The starting design is a 67-residue minibinder that lays its second and third helices against an HTH marR-type domain-containing protein from an unclassified Cellulomonas. All structures and effects on binding here are a prediction model's best guesses, not measurements.

Target sequence: MGGTMVRSATEEALLEAARGLMRISLHAADGVGDVSVVQLRALTVLDHLGQANLGDLADRMGVTPSTTSRLVDRLVVAGLVERATAEHSRREVTLRLTTHGRATLQRYDDLRLAALQGLLATLPDPEREVALRGLLALGSGAAAVGRS

Starting design: MSEERKKKLEKFISDLREMAKGAPPEIKEQVAEAIDFAIEMAGNEDFDFEVFLELVKEEVRRKLERQ

A model of the two together, with the target as the first chain:
């Protein structure tokens, strides 16, 4: 067990489930055009914040301001994010989603939701209910870790 | 950072750099961006590090196939 990469059946099932969710996200990303999953993560974070300076976005992304700044530059060029001056200070720059950025994120989420609903619909009712409860529990746990 | 995470990160960087050889500039830039994020995420406490690496690698592969 110590240094061996032998996985239990439960661990293998968890990895298979994670890969299934990954495929759903990748398929949705393909559907919204030339936007990377890193970019979609940034749009998601910024949408939750509403409006944020670079430091706040970087903190939530878990990366440095310099790495975040390069990502933001690409998002601005793509028309997904815009820079604005803060209402109380012309020296403070804030970031927010453009109308196009919000629409892109909404379509990404809609595509993921449709895929998940389609997958659940292939399951018999007892299995569907169990799967839904499991996904909701995992979603709650993931949101809690992300806020930390 | 655990030895396992370090090895996964190193292989990810190597694989992505190899995949990006001869790729269009946009994909090369995406790869560079993803490597920066992966390095910084590897130093953090996160449960999605391995999933992130797999997601990005598969994303790049799919984009290259559409070229």
């Amino acid at each position: 067990m110590g240094g061996t990469m032998v996985r239990s059946a439960t661990e293998e099932a968890l990895l298979e489930a994670a890969r299934g969710l990954m495929r759903i996200s990748l398929h949705a990303a393909d559907g919204v055009g030339d936007v990377s999953v890193v970019q979609l993560r940034a749009l998601t974070v910024l949408d939750h914040l509403g409006q944020a300076n670079l430091g706040d976005l970087a903190d939530r992304m878990g990366v440095t301001p310099s790495t975040t700044s390069r990502l933001v530059d690409r998002l601005v060029v793509a028309g997904l994010v815009e820079r604005a001056t803060a209402e109380h200070s012309r020296r403070e720059v804030t970031l927010r989603l453009t109308t196009h950025g919000r629409a892109t994120l909404q379509r990404y989420d809609d595509l993921r939701l449709a895929a998940l609903q389609g997958l659940l619909a292939t399951l018999p009712d007892p299995e569907r209910e169990v799967a839904l409860r499991g996904l909701l529990a995992l979603g709650s746990g993931a949101a809690a870790v992300g806020r930390s | 950072m655990s030895e396992e995470r370090k090895k996964k990160l190193e292989k990810f960087i190597s694989d992505l750099r190899e995949m990006a050889k001869g790729a269009p500039p946009e994909i090369k830039e995406q790869v560079a961006e993803a490597i920066d994020f992966a390095i910084e995420m590897a130093g953090n406490e996160d449960f999605d590090f391995e999933v992130f690496l797999e997601l990005v690698k598969e994303e790049v592969r799919r984009k290259l196939e559409r070229q």

On binder helix 2, Glu33 and Asp36 form salt bridges with target Arg74 and Arg70, respectively. Binder Phe37 sits among target Val38, Met61, Val63, Thr67 and Leu71, while binder Glu40 hydrogen bonds to target Thr64 and Thr67. Helix 3 covers target Met22, Leu26 and Val37, and its Arg62 and Arg66 both pair with target Asp30. This design is the first baseline, the best design so far, from which each mutant is made and against which it is judged.

Carrying E29D, E33A and E59V, the binder forms a predicted interaction with the target that is far weaker than the baseline's. In the baseline, binder Glu29 and Glu33 both engage target Arg74, and binder Glu59 hydrogen bonds to the backbone of target Val37. Alanine cannot keep the salt bridge, nor valine a side-chain hydrogen bond. Either loss could matter, but the mutant has no reliable placement and the three changes cannot be separated. The baseline stays.

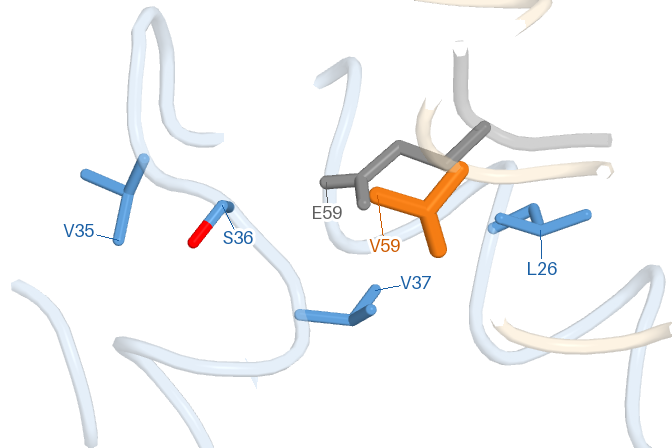
E59V laid onto the baseline pose, with the old side chain gray, the new one orange, and target Leu26, Val35, Ser36 and Val37 blue. The close-ups each come from a single predicted structure, whose polar contacts are dashed; a bond that most other predictions lack is treated as absent in the text.

With E40Q, L55V and V56K, predicted binding weakens sharply. Glutamine removes the charge facing target Thr64 and Thr67, valine shortens a leucine that rests against target Met22, Leu26 and Val37, and lysine puts a charge where valine grazed target Val37. The complex is too uncertain to show which matters most, and none is kept.

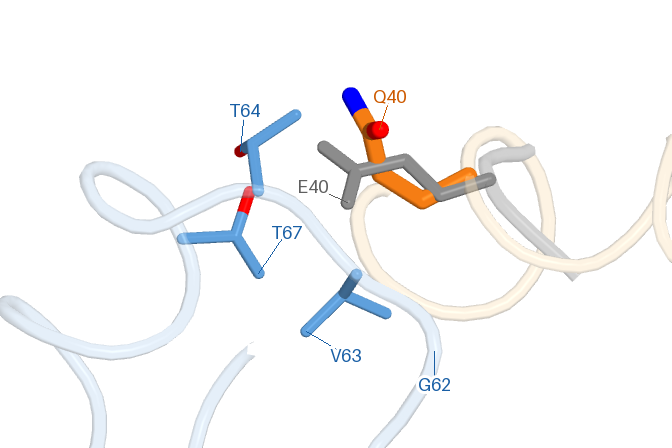
E40Q laid onto the baseline pose, beside target Gly62, Val63, Thr64 and Thr67.

For the R62W mutant, the interface is predicted to bind worse. Binder Arg62 leans on target Leu26 and pairs with target Asp30. Tryptophan lies against target His27 and Asp30 but offers no positive charge, and its broad ring apparently does not repay the lost salt bridge. Arginine stays.

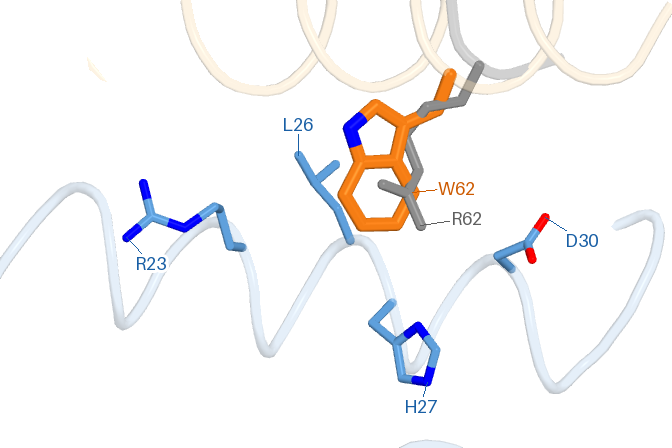
R62W with target Arg23, Leu26, His27 and Asp30.

Carrying L55Q, the binder forms a modelled interaction that roughly matches the baseline's. Glutamine keeps leucine's contacts with target Leu26 and Val37 but loses target Met22. Elsewhere, binder Glu26 meets target Asp34 and binder Glu33 gains a hydrogen bond to target Ser36. The position seems to tolerate a polar side chain of similar size, though the change is not carried forward.

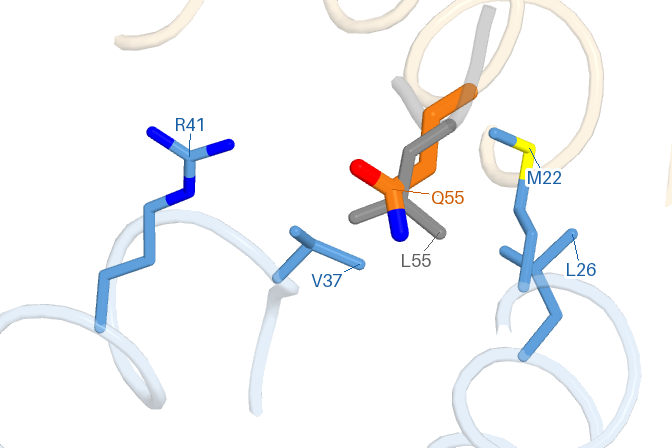
L55Q with target Met22, Leu26, Val37 and Arg41.

With K63R, computed binding weakens. Binder Lys63, on helix 3, only brushes target Val35 and Ser36, and arginine finds no lasting partner. The differences lie elsewhere: binder Phe47, Asp48 and Leu55 lose their respective contacts with target Val145, Arg41 and Leu26, while binder Glu33 gains target Ser36 and binder Val51 gains target Met22. This suggests a shift in seating, which the local contacts do not explain. Lysine stays.

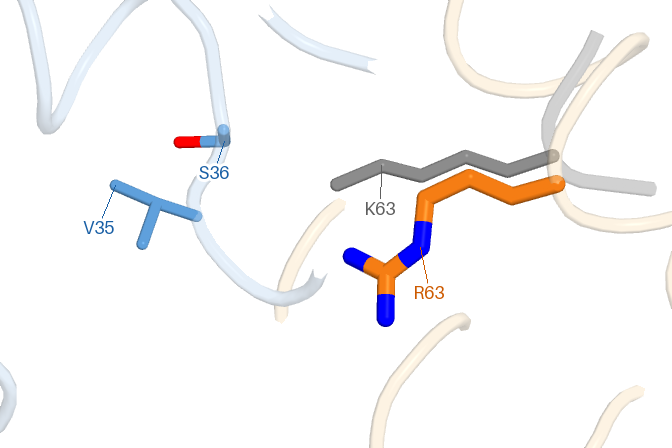
K63R with target Val35 and Ser36.

For the F37W mutant, the interface is predicted to bind far worse. Binder Phe37 occupies the largely hydrophobic patch around target Val38, Met61, Val63 and Leu71. The larger indole may not fit there, although the mutant's position is too doubtful to confirm a clash. The change is dropped.

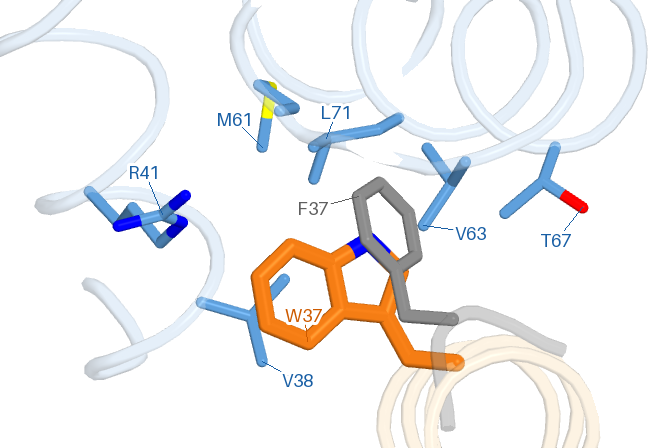
F37W with target Val38, Arg41, Met61, Val63, Thr67 and Leu71.

Carrying E40T, the binder is expected to hold the target far more weakly than the baseline does. Binder Glu40 hydrogen bonds to both the backbone and side chain of target Thr64, and to target Thr67. Threonine is neutral and branched, and its lone hydroxyl probably cannot stand in for a carboxylate. No dependable arrangement emerges, and the baseline stands.

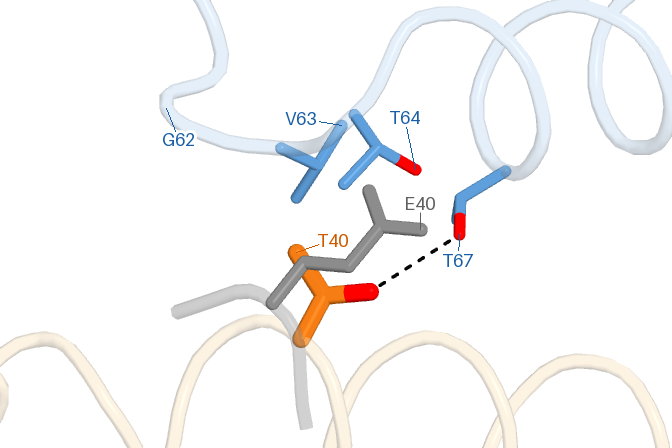
E40T with target Gly62, Val63, Thr64 and Thr67.

With E40L, predicted binding falls steeply. Leucine could in principle preserve glutamate's contact with target Val63, but its side chain cannot accept hydrogen bonds from the target threonines. The mutant cannot be placed with confidence, so that explanation remains an inference. The change is not kept.

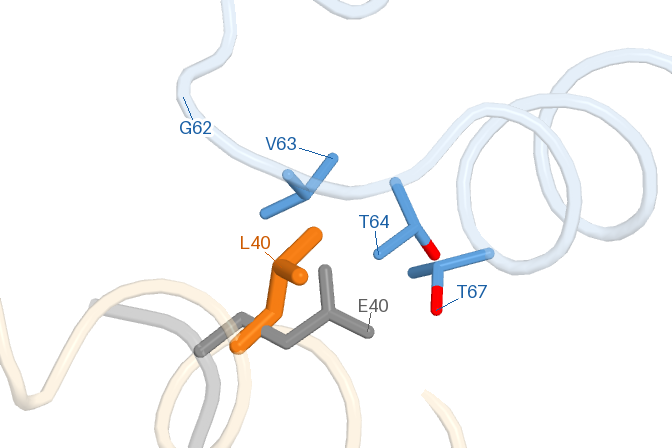
E40L laid onto the baseline pose, near target Val63, Thr64 and Thr67.

For the R62F mutant, the modelled interface binds worse. Phenylalanine retains the contact with target Leu26 and also lies against target His27 and Asp30, but the salt bridge is gone. As with tryptophan, covering this surface seems to be worth less than complementing its charge. The baseline is unchanged.

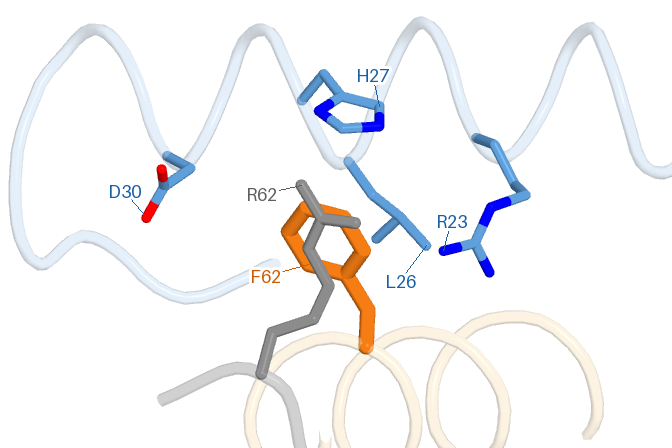
R62F with target Arg23, Leu26, His27 and Asp30.

Carrying E40N, E58V and E59L, the binder forms a far weaker predicted interaction than the baseline. The changes remove the carboxylate facing the target threonines and replace two glutamates lying against target Leu26, including the one bonded to the backbone of target Val37. Lost polar anchoring is a plausible cause, but the binding mode is unresolved and no single change can be blamed. All are discarded.

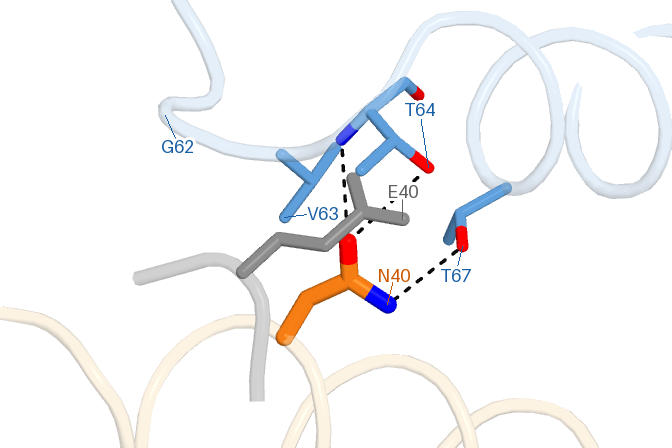
E40N with target Gly62, Val63, Thr64 and Thr67.

With E40M, computed binding weakens greatly. Methionine is long and flexible like glutamate, yet yields no trustworthy complex. Reach alone appears insufficient at target Thr64 and Thr67, where a thioether would be a poor hydrogen bond acceptor. The baseline stays.

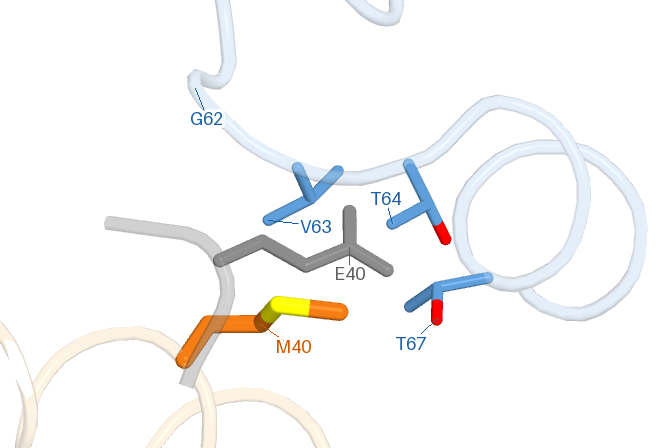
E40M with target Gly62, Val63, Thr64 and Thr67.

For the R62E mutant, the interface is predicted to bind far worse. Glutamate loses the salt bridge to target Asp30 and only skims target Leu26. Farther away, binder Asn44 and Asp48 lose their bonds to target Gly62 and Arg41, although binder Glu29 gains a salt bridge to target Arg74. Repulsion from target Asp30 would explain why an acid fares worse than either neutral ring. Arginine is retained.

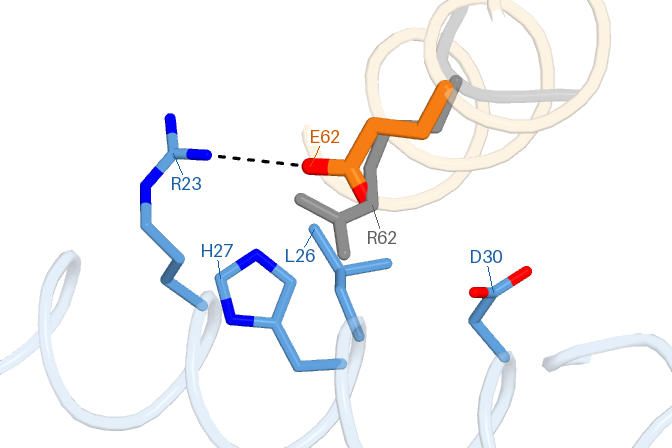
R62E with target Arg23, Leu26, His27 and Asp30.

Carrying E40D, the binder forms a predicted interaction that is stronger than the baseline's. Aspartate preserves the hydrogen bonds to target Thr64 and Thr67 and still touches target Val63, giving up only the close packing against Thr67. Binder Glu33 also gains a hydrogen bond to target Ser36. Taken with the threonine, leucine and methionine mutants, this suggests that the site needs a carboxylate, and that a shorter one seats helix 2 more comfortably. This mutant becomes the baseline.

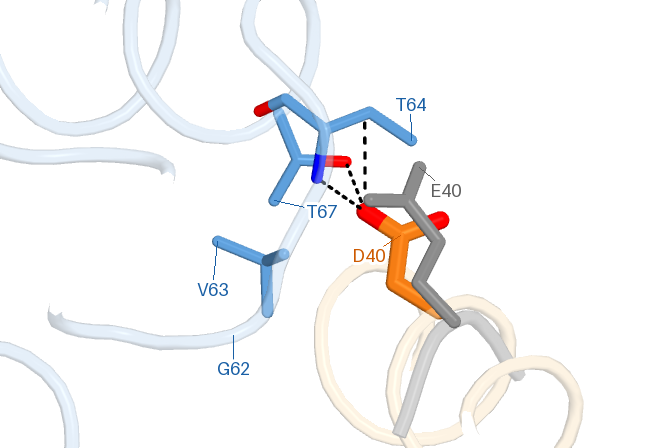
E40D with target Gly62, Val63, Thr64 and Thr67.

With E26K, E33D and M41R added on helix 2, predicted binding improves. Binder Glu26 has no steady partner, whereas Lys26 forms a salt bridge with target Asp34. Binder Asp33 keeps the salt bridge to target Arg74 and the contact with target Leu71, but lets go of target Ser36 and Val38. Binder Met41 only grazes target Arg41 and Val63; the arginine replacing it lies along target Gly62 and Val63 and hydrogen bonds to the backbone of target Met61 and Gly62.

Meanwhile, binder Phe37 trades target Met61, Thr67 and Leu71 for target Arg41, binder Phe47 reaches target Leu14, and binder Glu29 settles against target Arg74. The new charge pair and backbone bonds are plausible contributors, but no change is tested alone. All three join E40D in the new baseline.

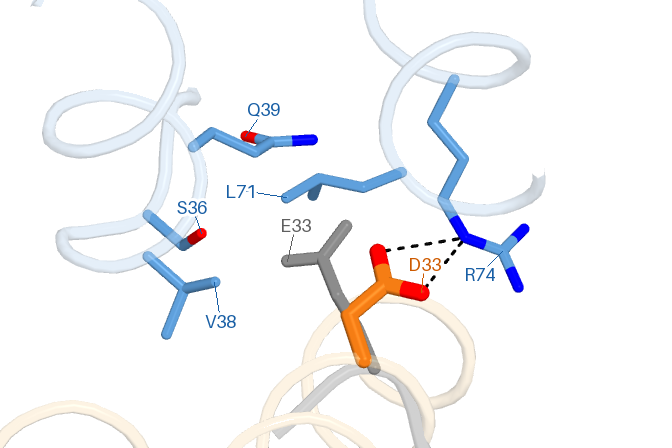
E33D with target Ser36, Val38, Gln39, Leu71 and Arg74.

For the mutant with D33Q, A34M and F52W, the modelled interface binds far worse. Glutamine removes the charge paired with target Arg74. The other changes add bulk near target Val38, which binder Ala34 just reaches and binder Phe52 contacts along with target Met22. Lost attraction or crowding could be responsible, but there is no reliable structure to distinguish them. None is kept.

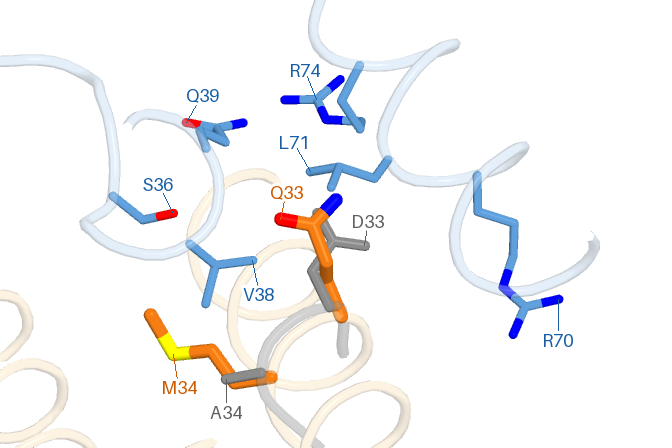
D33Q and A34M with target Ser36, Val38, Gln39, Arg70, Leu71 and Arg74.

Carrying A32Q, the binder forms a computed interaction about equal to the baseline's. Binder Ala32 makes only glancing contact with target Arg74, and glutamine has no consistent partner. Binder Phe52 loses its contact with target Met22 at no evident cost. Position 32 appears peripheral, and alanine stays.

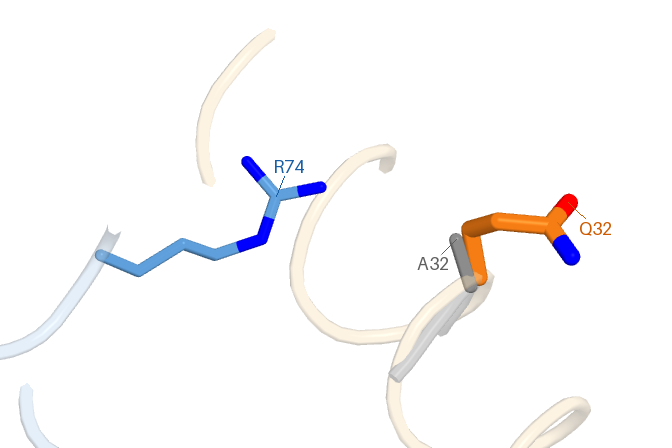
A32Q with target Arg74.

The best design overall carries E26K, E33D, E40D and M41R. It is predicted to bind far better than the starting design, and its interface is modelled with confidence.

Final design: MSEERKKKLEKFISDLREMAKGAPPKIKEQVADAIDFAIDRAGNEDFDFEVFLELVKEEVRRKLERQ

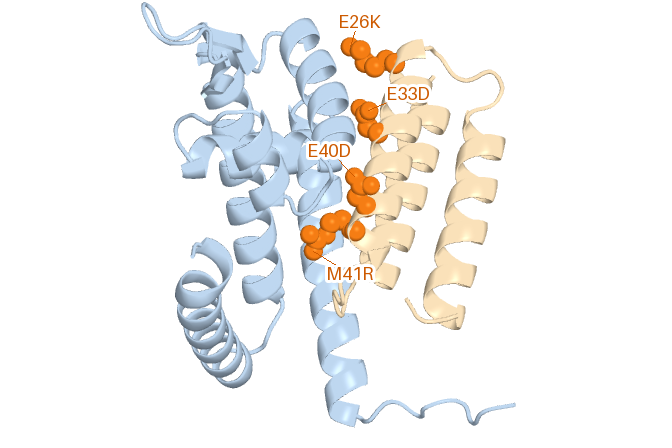
The whole final complex, with the target pale blue, the binder pale orange, and side chains that differ from the start as orange spheres.

Against this target, the predictions favor a hydrophobic center surrounded by well-matched polar groups. The clearest preferences are a carboxylate at binder position 40 for target Thr64 and Thr67, with aspartate ahead of glutamate; phenylalanine at 37 beside target Val38 and Val63; and arginine at 62 for target Asp30. Binder Lys26, Asp33 and Arg41 are favored as a set, facing target Asp34, Arg74 and the Met61 and Gly62 backbone, respectively.

Other features rest mainly on the modelled contacts. Binder Phe47, Val51, Phe52 and Leu55 cover the target helix running from Leu14 to Leu26, and binder Glu59 bonds to the backbone of target Val37. Acids at binder positions 29, 36, 50 and 54 meet target Arg74, Arg70, Arg7 and Arg19. Glutamine is tolerated at binder position 32 or 55 without predicted gain. The predictions argue against an uncharged side chain at 40, tryptophan at 37, an aromatic or especially an acid at 62, and arginine in place of lysine at 63.